A patch of protein surface that mixes greasy side chains with polar and charged ones sets a binder a chemical problem: it has to shield the first kind from water without stranding the second. The site here, on a tetratricopeptide repeat protein from Aeromonas, was such a patch, mostly helical, with leucines, valines and a tryptophan among serines, amides and an arginine. Every structure and binding outcome below was computed, and none was measured.

The target sequence: MPGRVILGGLLACLVSGALAQETVRPVPWLLEQVRIGEARGREDLVSNSLYSLSLVEPDHPELLAAQARQALRQGKTREAGALLARLGKQDPDSALYRQGMANLALNEPARRQQLQ

The starting design, a 72-residue minibinder: MAEEVRRFAERFLAAVFRREGGRAFDPSRLLRREDGRYYLQLPGVPQPIPLTREVYEEVLREARRKARSVLA

Predicted complex (target, then binder):
Amino acid sequence: MPGRVILGGLLACLVSGALAQETVRPVPWLLEQVRIGEARGREDLVSNSLYSLSLVEPDHPELLAAQARQALRQGKTREAGALLARLGKQDPDSALYRQGMANLALNEPARRQQLQ
Amino acid sequence: MAEEVRRFAERFLAAVFRREGGRAFDPSRLLRREDGRYYLQLPGVPQPIPLTREVYEEVLREARRKARSVLA
């Protein structure tokens, strides 16, 4: 009788070589945490993930776009505009910049989102 | 890949240390070891970043060296 499958619950039990040995690319990893936080309405996760990214990659276009999205969710239109301006300076033709500017326009002060 | 992770972890810990001022900062709170596996724990992010043993040891050594040198 094979010994009991000692179920450690360890991630190591999963294709252990693949995940246990493999590192993840840190910036894509953090960007994924941002996306998870946004999808689940976990603003604390968004803020903490963006903080870590900003310490290492302060000019990353995905970071700037996400910071602008967060600022708009908080009604901070001026801050979002400044972030998008930085993004546009890097690449005015980027889809991230264009999408961000469109979202900024929808959040004009006179149209307040009433999100508290 | 291991080099990319090591560089990120070193830059991250250095940045955190500069912002926190050093005294209560303990790099081993961010560099964890559990069940023969090694991780970088980012503040407020539940999923840690896995590290190889080699990267963990190098980053921890470097973080401790920097913490000592910030005495001035």

In the starting model, the binder's first helix set Phe8 and Phe12 against a stretch of target that included Pro26, Leu30, Leu55 and Val56. A binder loop, carrying Leu42 through Pro50, lay beside it and reached the target's Trp29 and Asn48. Each mutant was built on the best design so far, the incumbent, and compared with it.

The first mutant, Arg11Met with Phe12Ser and Arg19Met, brought a large loss of predicted affinity. Binder Arg11 had hydrogen-bonded to the backbone of target Val56, Arg19 to target Tyr51, and Phe12 had rested on the target's Ser52, Leu55 and Val56. Methionine cannot donate those bonds, and serine offers little nonpolar surface. The mutant had no reliable docked position, so its new contacts were unknown.

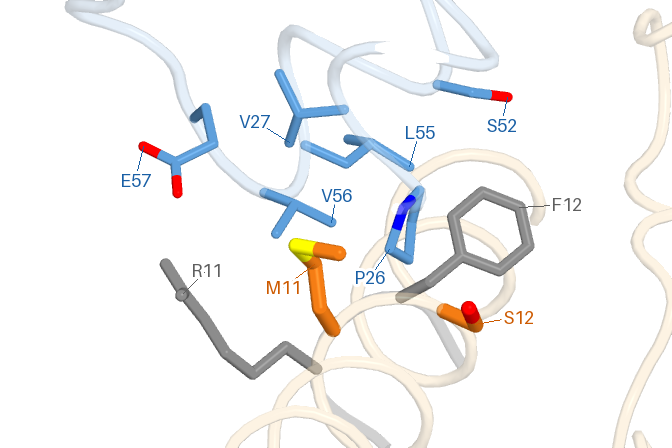
Arg11Met and Phe12Ser overlaid on the incumbent's pose near target Ser52, Leu55 and Val56, with old side chains gray, new ones orange and target residues blue. Throughout, dashed lines are the polar contacts of just the one model drawn; the discussion ignores those that don't recur across predictions.

Grafting Glu4Lys and Pro46Lys onto the incumbent greatly loosened its predicted grip. Binder Glu4 had formed a salt bridge with target Arg25, so lysine plausibly turned attraction into repulsion. Pro46 only grazed target Leu45, but may have stiffened the binder's loop. No trustworthy complex emerged.

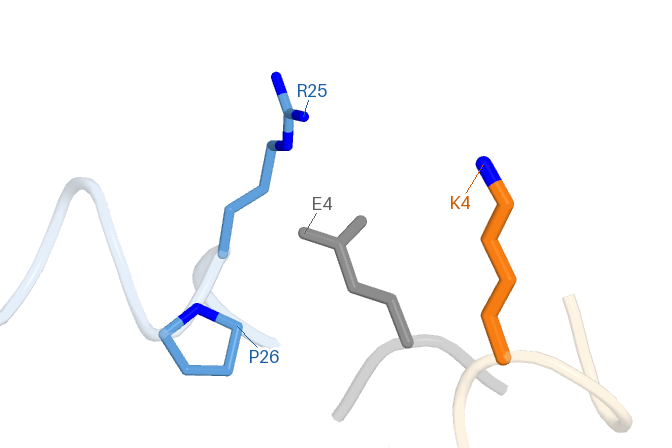
Glu4Lys overlaid on the incumbent's pose beside target Arg25 and Pro26.

According to the prediction, Phe8Trp, Phe12Thr and Val45Gln made the binder much worse at holding the target, with no settled pose. Binder Phe8 had nestled among the target's Pro26, Val27, Leu30 and Val56, where tryptophan may have been too bulky. The other swaps put polar groups where Phe12 had met target Leu55 and Val45 had met target Asn48.

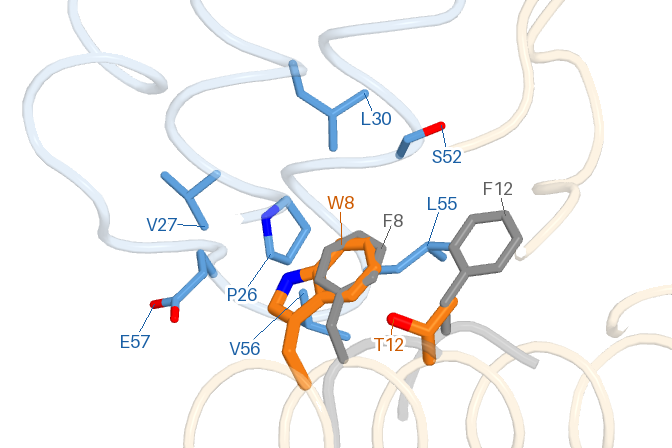
Phe8Trp and Phe12Thr with target Pro26, Leu30, Leu55 and Val56.

For Phe8His with Ala15Lys, the model returned severely impaired binding and no dependable placement. Histidine kept a ring at binder position 8, but a smaller, more polar one, for an entirely nonpolar set of neighbours. Ala15 had sat against target Leu55, where a long, charged lysine could also have been awkward.

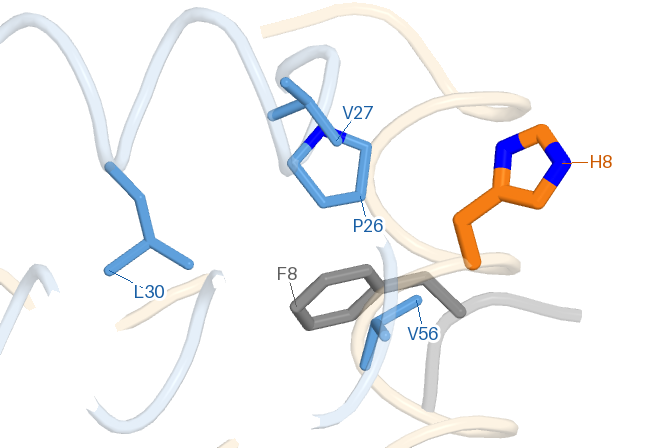
Phe8His overlaid on the incumbent's pose among target Pro26, Val27, Leu30 and Val56.

Against the incumbent, Phe8Glu, Pro43Asn and Val45Arg were predicted to leave a far poorer binder. Glutamate would have brought a charge into Phe8's greasy surroundings, and arginine another to Val45's spot on target Asn48. Pro43 had only brushed the target's Asn48 and Ser52. With the docking uncertain, the cost of stripping water from those charges was only a likely explanation.

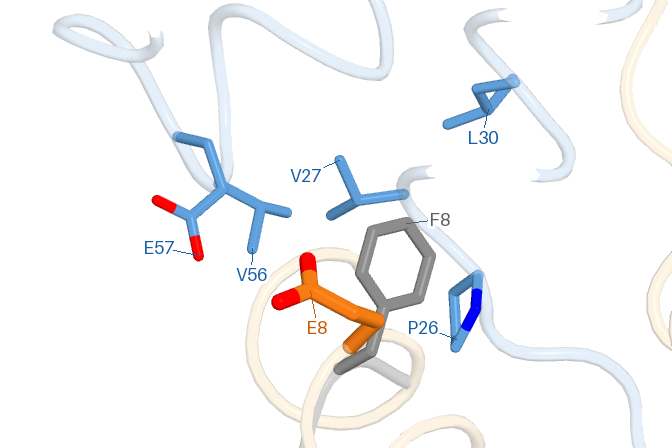
Phe8Glu overlaid on the incumbent's pose near target Pro26, Leu30 and Val56.

Per the model, Val5Ile, Leu42Glu and Gly44Asn probably lowered affinity a great deal, and no firm pose was found. Isoleucine was a modest enlargement of binder Val5, which touched target Pro26. Glutamate was more drastic, replacing Leu42's hydrocarbon contact with target Leu30 by a charge. Losing Gly44, which skimmed target Leu45 and Asn48, might also have restricted the loop's turn.

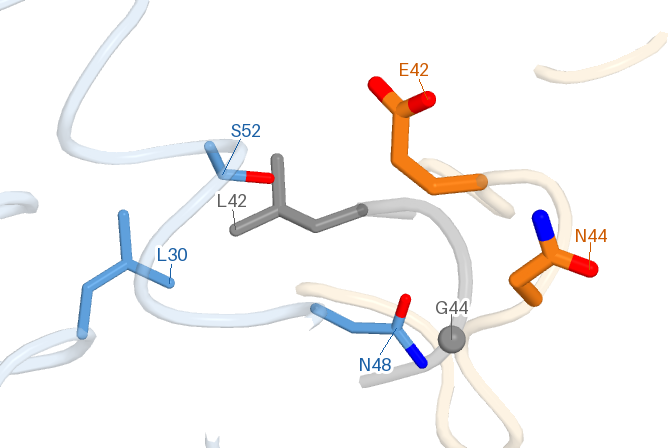
Leu42Glu and Gly44Asn overlaid on the incumbent's pose near target Leu30, Asn48 and Ser52.

The combination of Val16Leu, Pro43Ser and Val45Ser led to a steep drop in predicted affinity. Of the old binder residues, only Val45 had real contact, with target Asn48, while Val16 and Pro43 sat at the margins. The serines may have left the loop floppier and less able to pack, though the mutant's placement was too doubtful to tell.

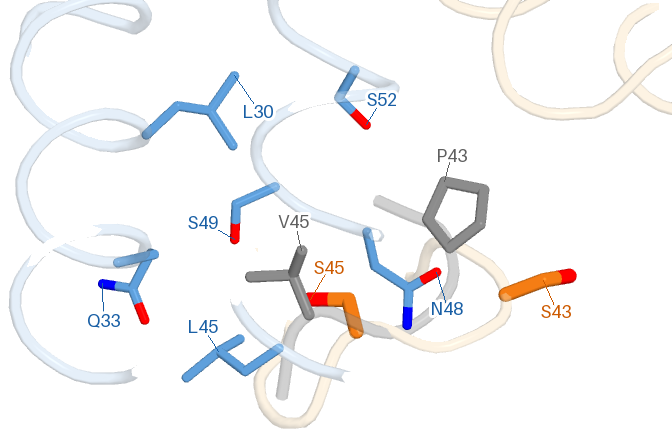
Val45Ser and Pro43Ser overlaid on the incumbent's pose near target Leu45, Asn48 and Ser52.

Adding Val5Pro and Pro50Val weakened the modelled grip drastically, leaving no convincing complex. Binder Val5 had leaned on target Pro26, and Pro50 on target Val24. Both replacements were nonpolar, which suggested a backbone problem: proline can disturb a helix, and removing one frees a loop.

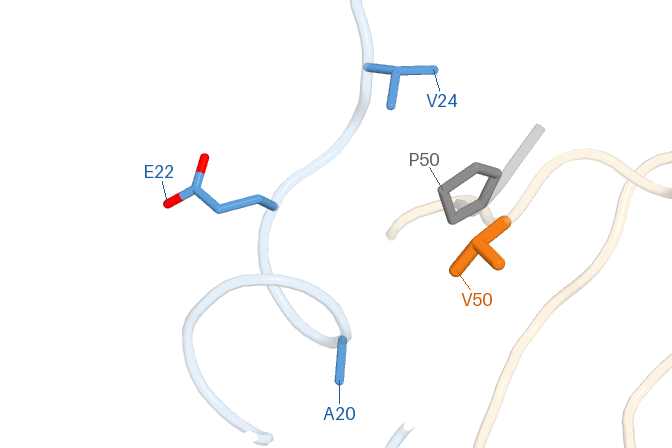
Pro50Val overlaid on the incumbent's pose beside target Ala20, Glu22 and Val24.

With Phe8Glu and Arg37Val, the binder was predicted to be far worse at holding on, and its position was unresolved. Arg37, on a binder strand, had scarcely reached target Ser16. That made the exchange of Phe8's well-packed ring for a carboxylate the likelier cause, although it was not tested alone.

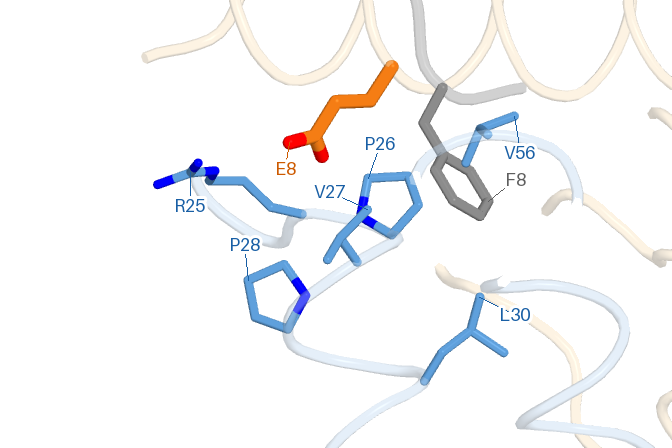
Phe8Glu with target Pro26, Val27, Leu30 and Val56.

The model's verdict on Met1Asn, Glu4Ile and Ile49Arg was heavily impaired binding. Binder Met1 and Glu4 had both lain against target Arg25, and isoleucine could not keep the salt bridge. Ile49 had covered the target's Pro26 and Trp29, and arginine there would have added positive charge to the same neighbourhood. No credible pose was available to check this.

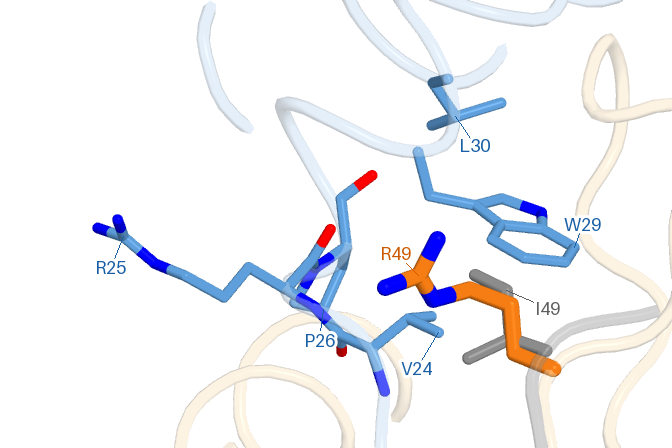
Ile49Arg overlaid on the incumbent's pose near target Arg25, Pro26 and Trp29.

Arg37Met, Val45His and Pro46Asp were predicted to make a poorer binder than the incumbent. Where binder Val45 had touched target Asn48, histidine also reached Trp29 and Gln33 and hydrogen-bonded to Ser49. Asp46 gained a salt bridge with target Arg4, and Met37 stayed peripheral, but binder Gln47 lost its contact with target Trp29. The new polar bonds may not have repaid the water they displaced; the contacts alone did not explain the decline.

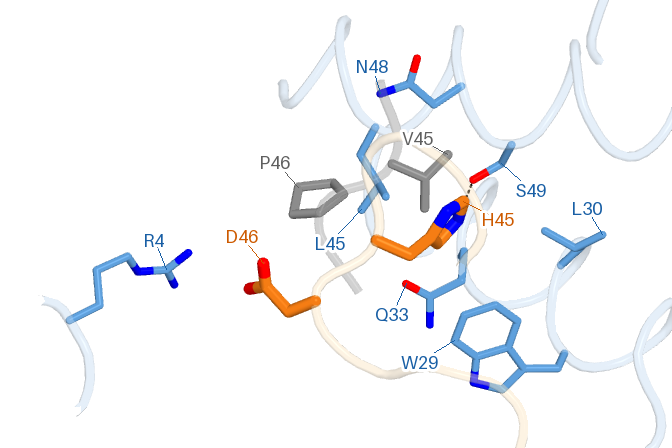
Val45His and Pro46Asp with target Arg4, Trp29, Gln33, Asn48 and Ser49.

Per the model, Phe12Val with Ile49Leu probably boosted affinity by a wide margin, and this mutant became the incumbent. Val12 merely grazed target Leu55, giving up phenylalanine's broader contact, while Leu49 kept target Trp29 and traded Pro26 for Val24. The whole binder shifted. Its Phe8 left target Val27 and gained Ser52, its Arg11 moved its backbone hydrogen bond from target Val56 to Leu55, and its Leu42 left target Leu30.

A smaller residue at binder position 12 may have let the helix reseat. Small serine and threonine had appeared there in losing mutants, but they were polar and came with other swaps. Neither swap here could be credited alone.

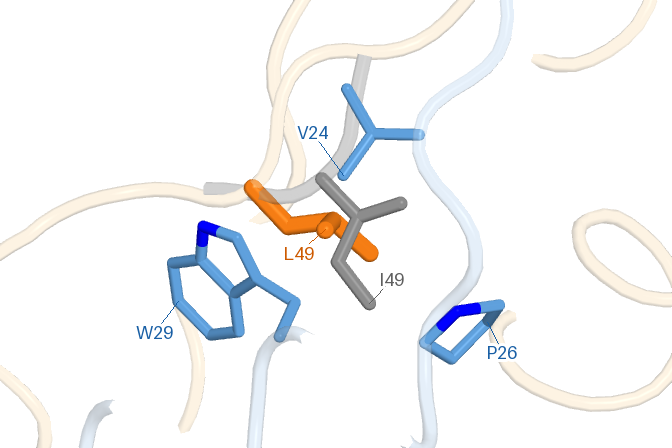
Ile49Leu with target Val24, Pro26 and Trp29.

Val5Met, Leu13Val and Val45Ile yielded a gain in predicted affinity and were all carried forward. In the shifted pose, binder Val45 already met the target's Trp29, Gln33, Leu45 and Asn48, and isoleucine extended that to Ser49. Met5 kept target Pro26 and added Val24, while position 13 had no lasting contact before or after. Binder Met1 let go of target Thr23 and Arg25, and Leu49 of Val24. Slightly longer nonpolar side chains at 5 and 45 plausibly filled the interface better.

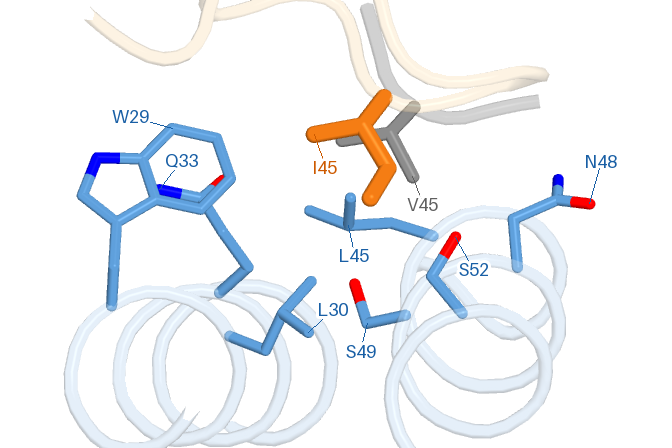
Val45Ile with target Trp29, Gln33, Leu45, Asn48 and Ser49.

Putting Glu4Phe, Met5Leu and Leu42Arg into the new incumbent sharply loosened its predicted grip and left the docking undetermined. Phenylalanine removed binder Glu4's charge pairing with target Arg25, and leucine may have lacked Met5's flexible reach across target Val24 and Pro26. Arginine placed a charge where Leu42 now rested on target Trp29.

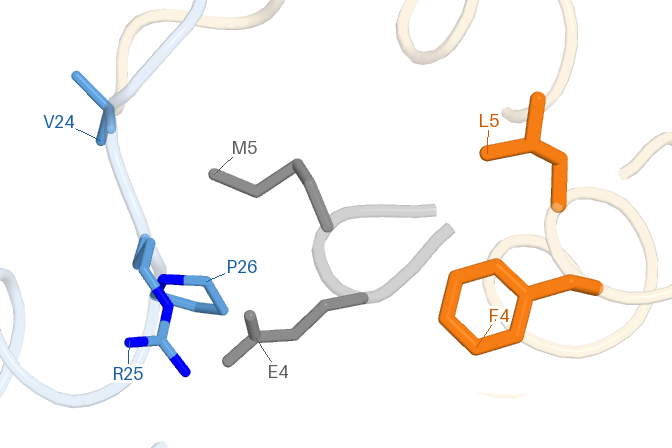
Glu4Phe and Met5Leu overlaid on the incumbent's pose beside target Val24, Arg25 and Pro26.

According to the prediction, Gln47Glu with Val70Ala left the binder about as good at holding the target, and the incumbent stayed. Glu47 still lay on target Trp29 but lost glutamine's hydrogen bond to target Gln33. Position 70, in the binder's second helix, had no stable contact either way, and binder Thr52 picked up target Gln21. The hydrogen bond seemed dispensable, unless that new contact offset it.

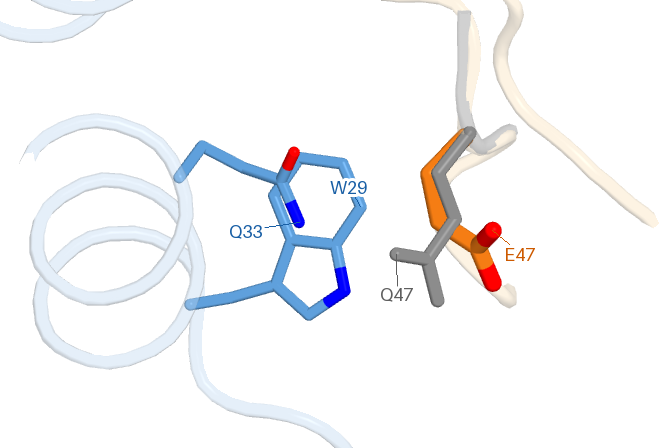
Gln47Glu with target Trp29 and Gln33.

Modelling Val16Lys with Ser28Arg gave impaired binding. Neither binder position held a consistent contact with the target, before or after, so the interface offered no explanation. The added positive charge, or an effect on the binder's own fold, might have mattered.

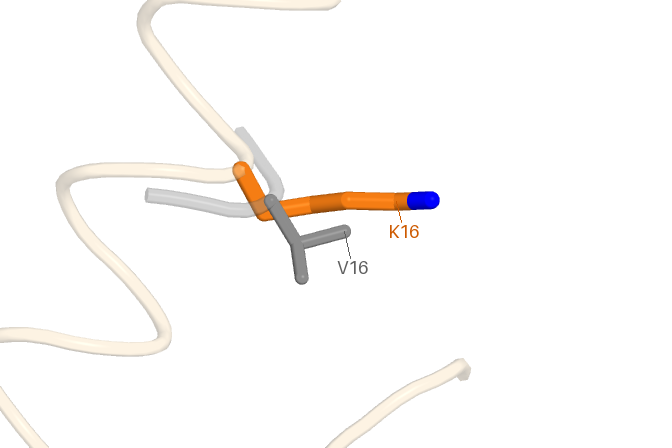
Val16Lys, with no target residue near enough to be drawn.

Compared with the incumbent, Phe8Asp, Ile45Glu and Gln47Ser were predicted to produce a much poorer binder, without a reliable pose. Binder Phe8 had been seated among the target's Pro26, Leu30, Ser52 and Val56, and Ile45 between Trp29 and the helix bearing Asn48. Both became acids, presumably costly to bury, and serine had less reach toward target Trp29 than Gln47.

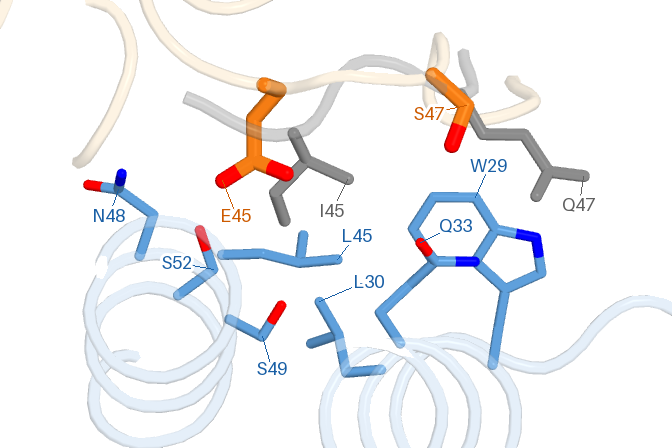
Ile45Glu and Gln47Ser overlaid on the incumbent's pose near target Trp29, Gln33 and Asn48.

The model indicated that Ile45Thr with Pro50Ala probably cut affinity severely, and it could not place the binder with confidence. Threonine kept isoleucine's branching but was shorter and polar, perhaps underfilling the space by target Trp29 and Leu45. Alanine removed the rigid ring that binder Pro50 had laid on target Gln21 and Val24.

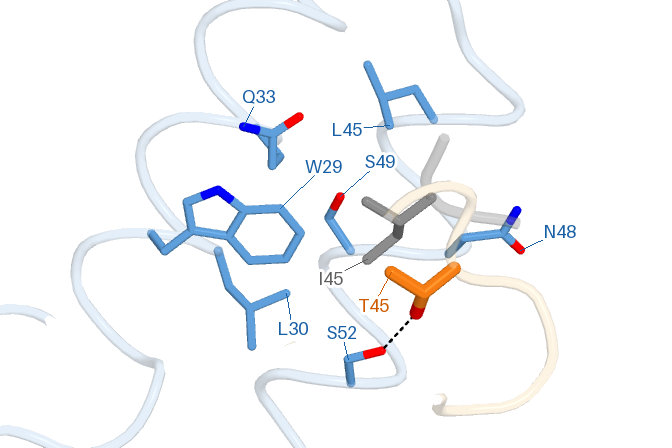
Ile45Thr overlaid on the incumbent's pose near target Trp29, Leu45 and Asn48.

Gln47Lys, Pro48Phe and Leu49Ala came out with a large loss of predicted affinity and no well-defined complex. All the replaced binder residues had bordered target Trp29, Pro48 only faintly, and Gln47 had also bonded to target Gln33. Shrinking Leu49 and removing the proline may have both uncovered the tryptophan and reshaped the loop.

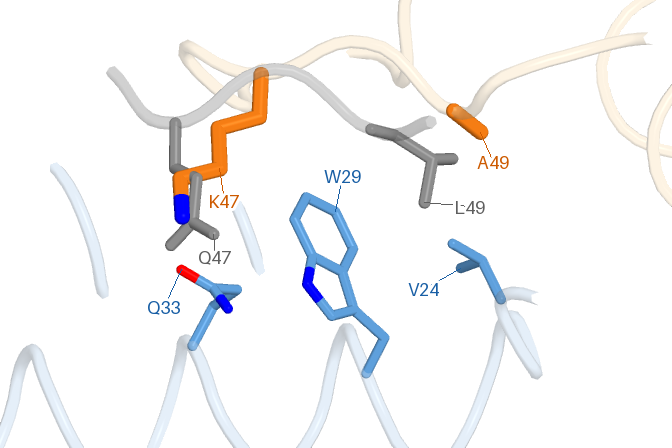
Gln47Lys and Leu49Ala overlaid on the incumbent's pose near target Val24, Trp29 and Gln33.

The best design overall carried Val5Met, Phe12Val, Leu13Val, Val45Ile and Ile49Leu. It was predicted to bind far better than the start, and its interface was modelled with confidence.

Its sequence: MAEEMRRFAERVVAAVFRREGGRAFDPSRLLRREDGRYYLQLPGIPQPLPLTREVYEEVLREARRKARSVLA

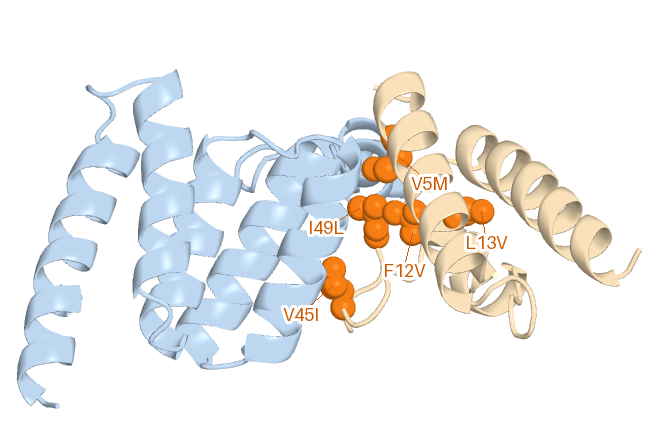
The final complex, with the target pale blue, the binder pale orange and the side chains that differ from the start as orange spheres.

The predictions favored a binder that gripped this target with a helix and a loop, though swaps always came in groups, so each preference is an inference. On the helix, they favored phenylalanine at 8, against the target's Pro26, Leu30, Ser52 and Val56, with methionine at 5 spanning target Val24 and Pro26. Near target Leu55 they favored small nonpolar residues, valine at 12 and alanine at 15. Glu4 supplied a charge partner for target Arg25, and Arg11 a hydrogen bond to the backbone of target Leu55.

In the loop, the predictions favored surrounding target Trp29 with aliphatic side chains: leucine at 42 and 49, and isoleucine at 45, which also reached the target's Gln33, Leu45, Asn48 and Ser49. Position 47 accepted glutamine or glutamate, and Pro50 covered target Gln21 and Val24. They disfavored mutants that replaced Phe8, even with another aromatic, removed the acid at 4, put polar or charged groups at 42 or 45, or gave up the loop's prolines. Extra hydrogen bonds and salt bridges were no guarantee of better predicted binding.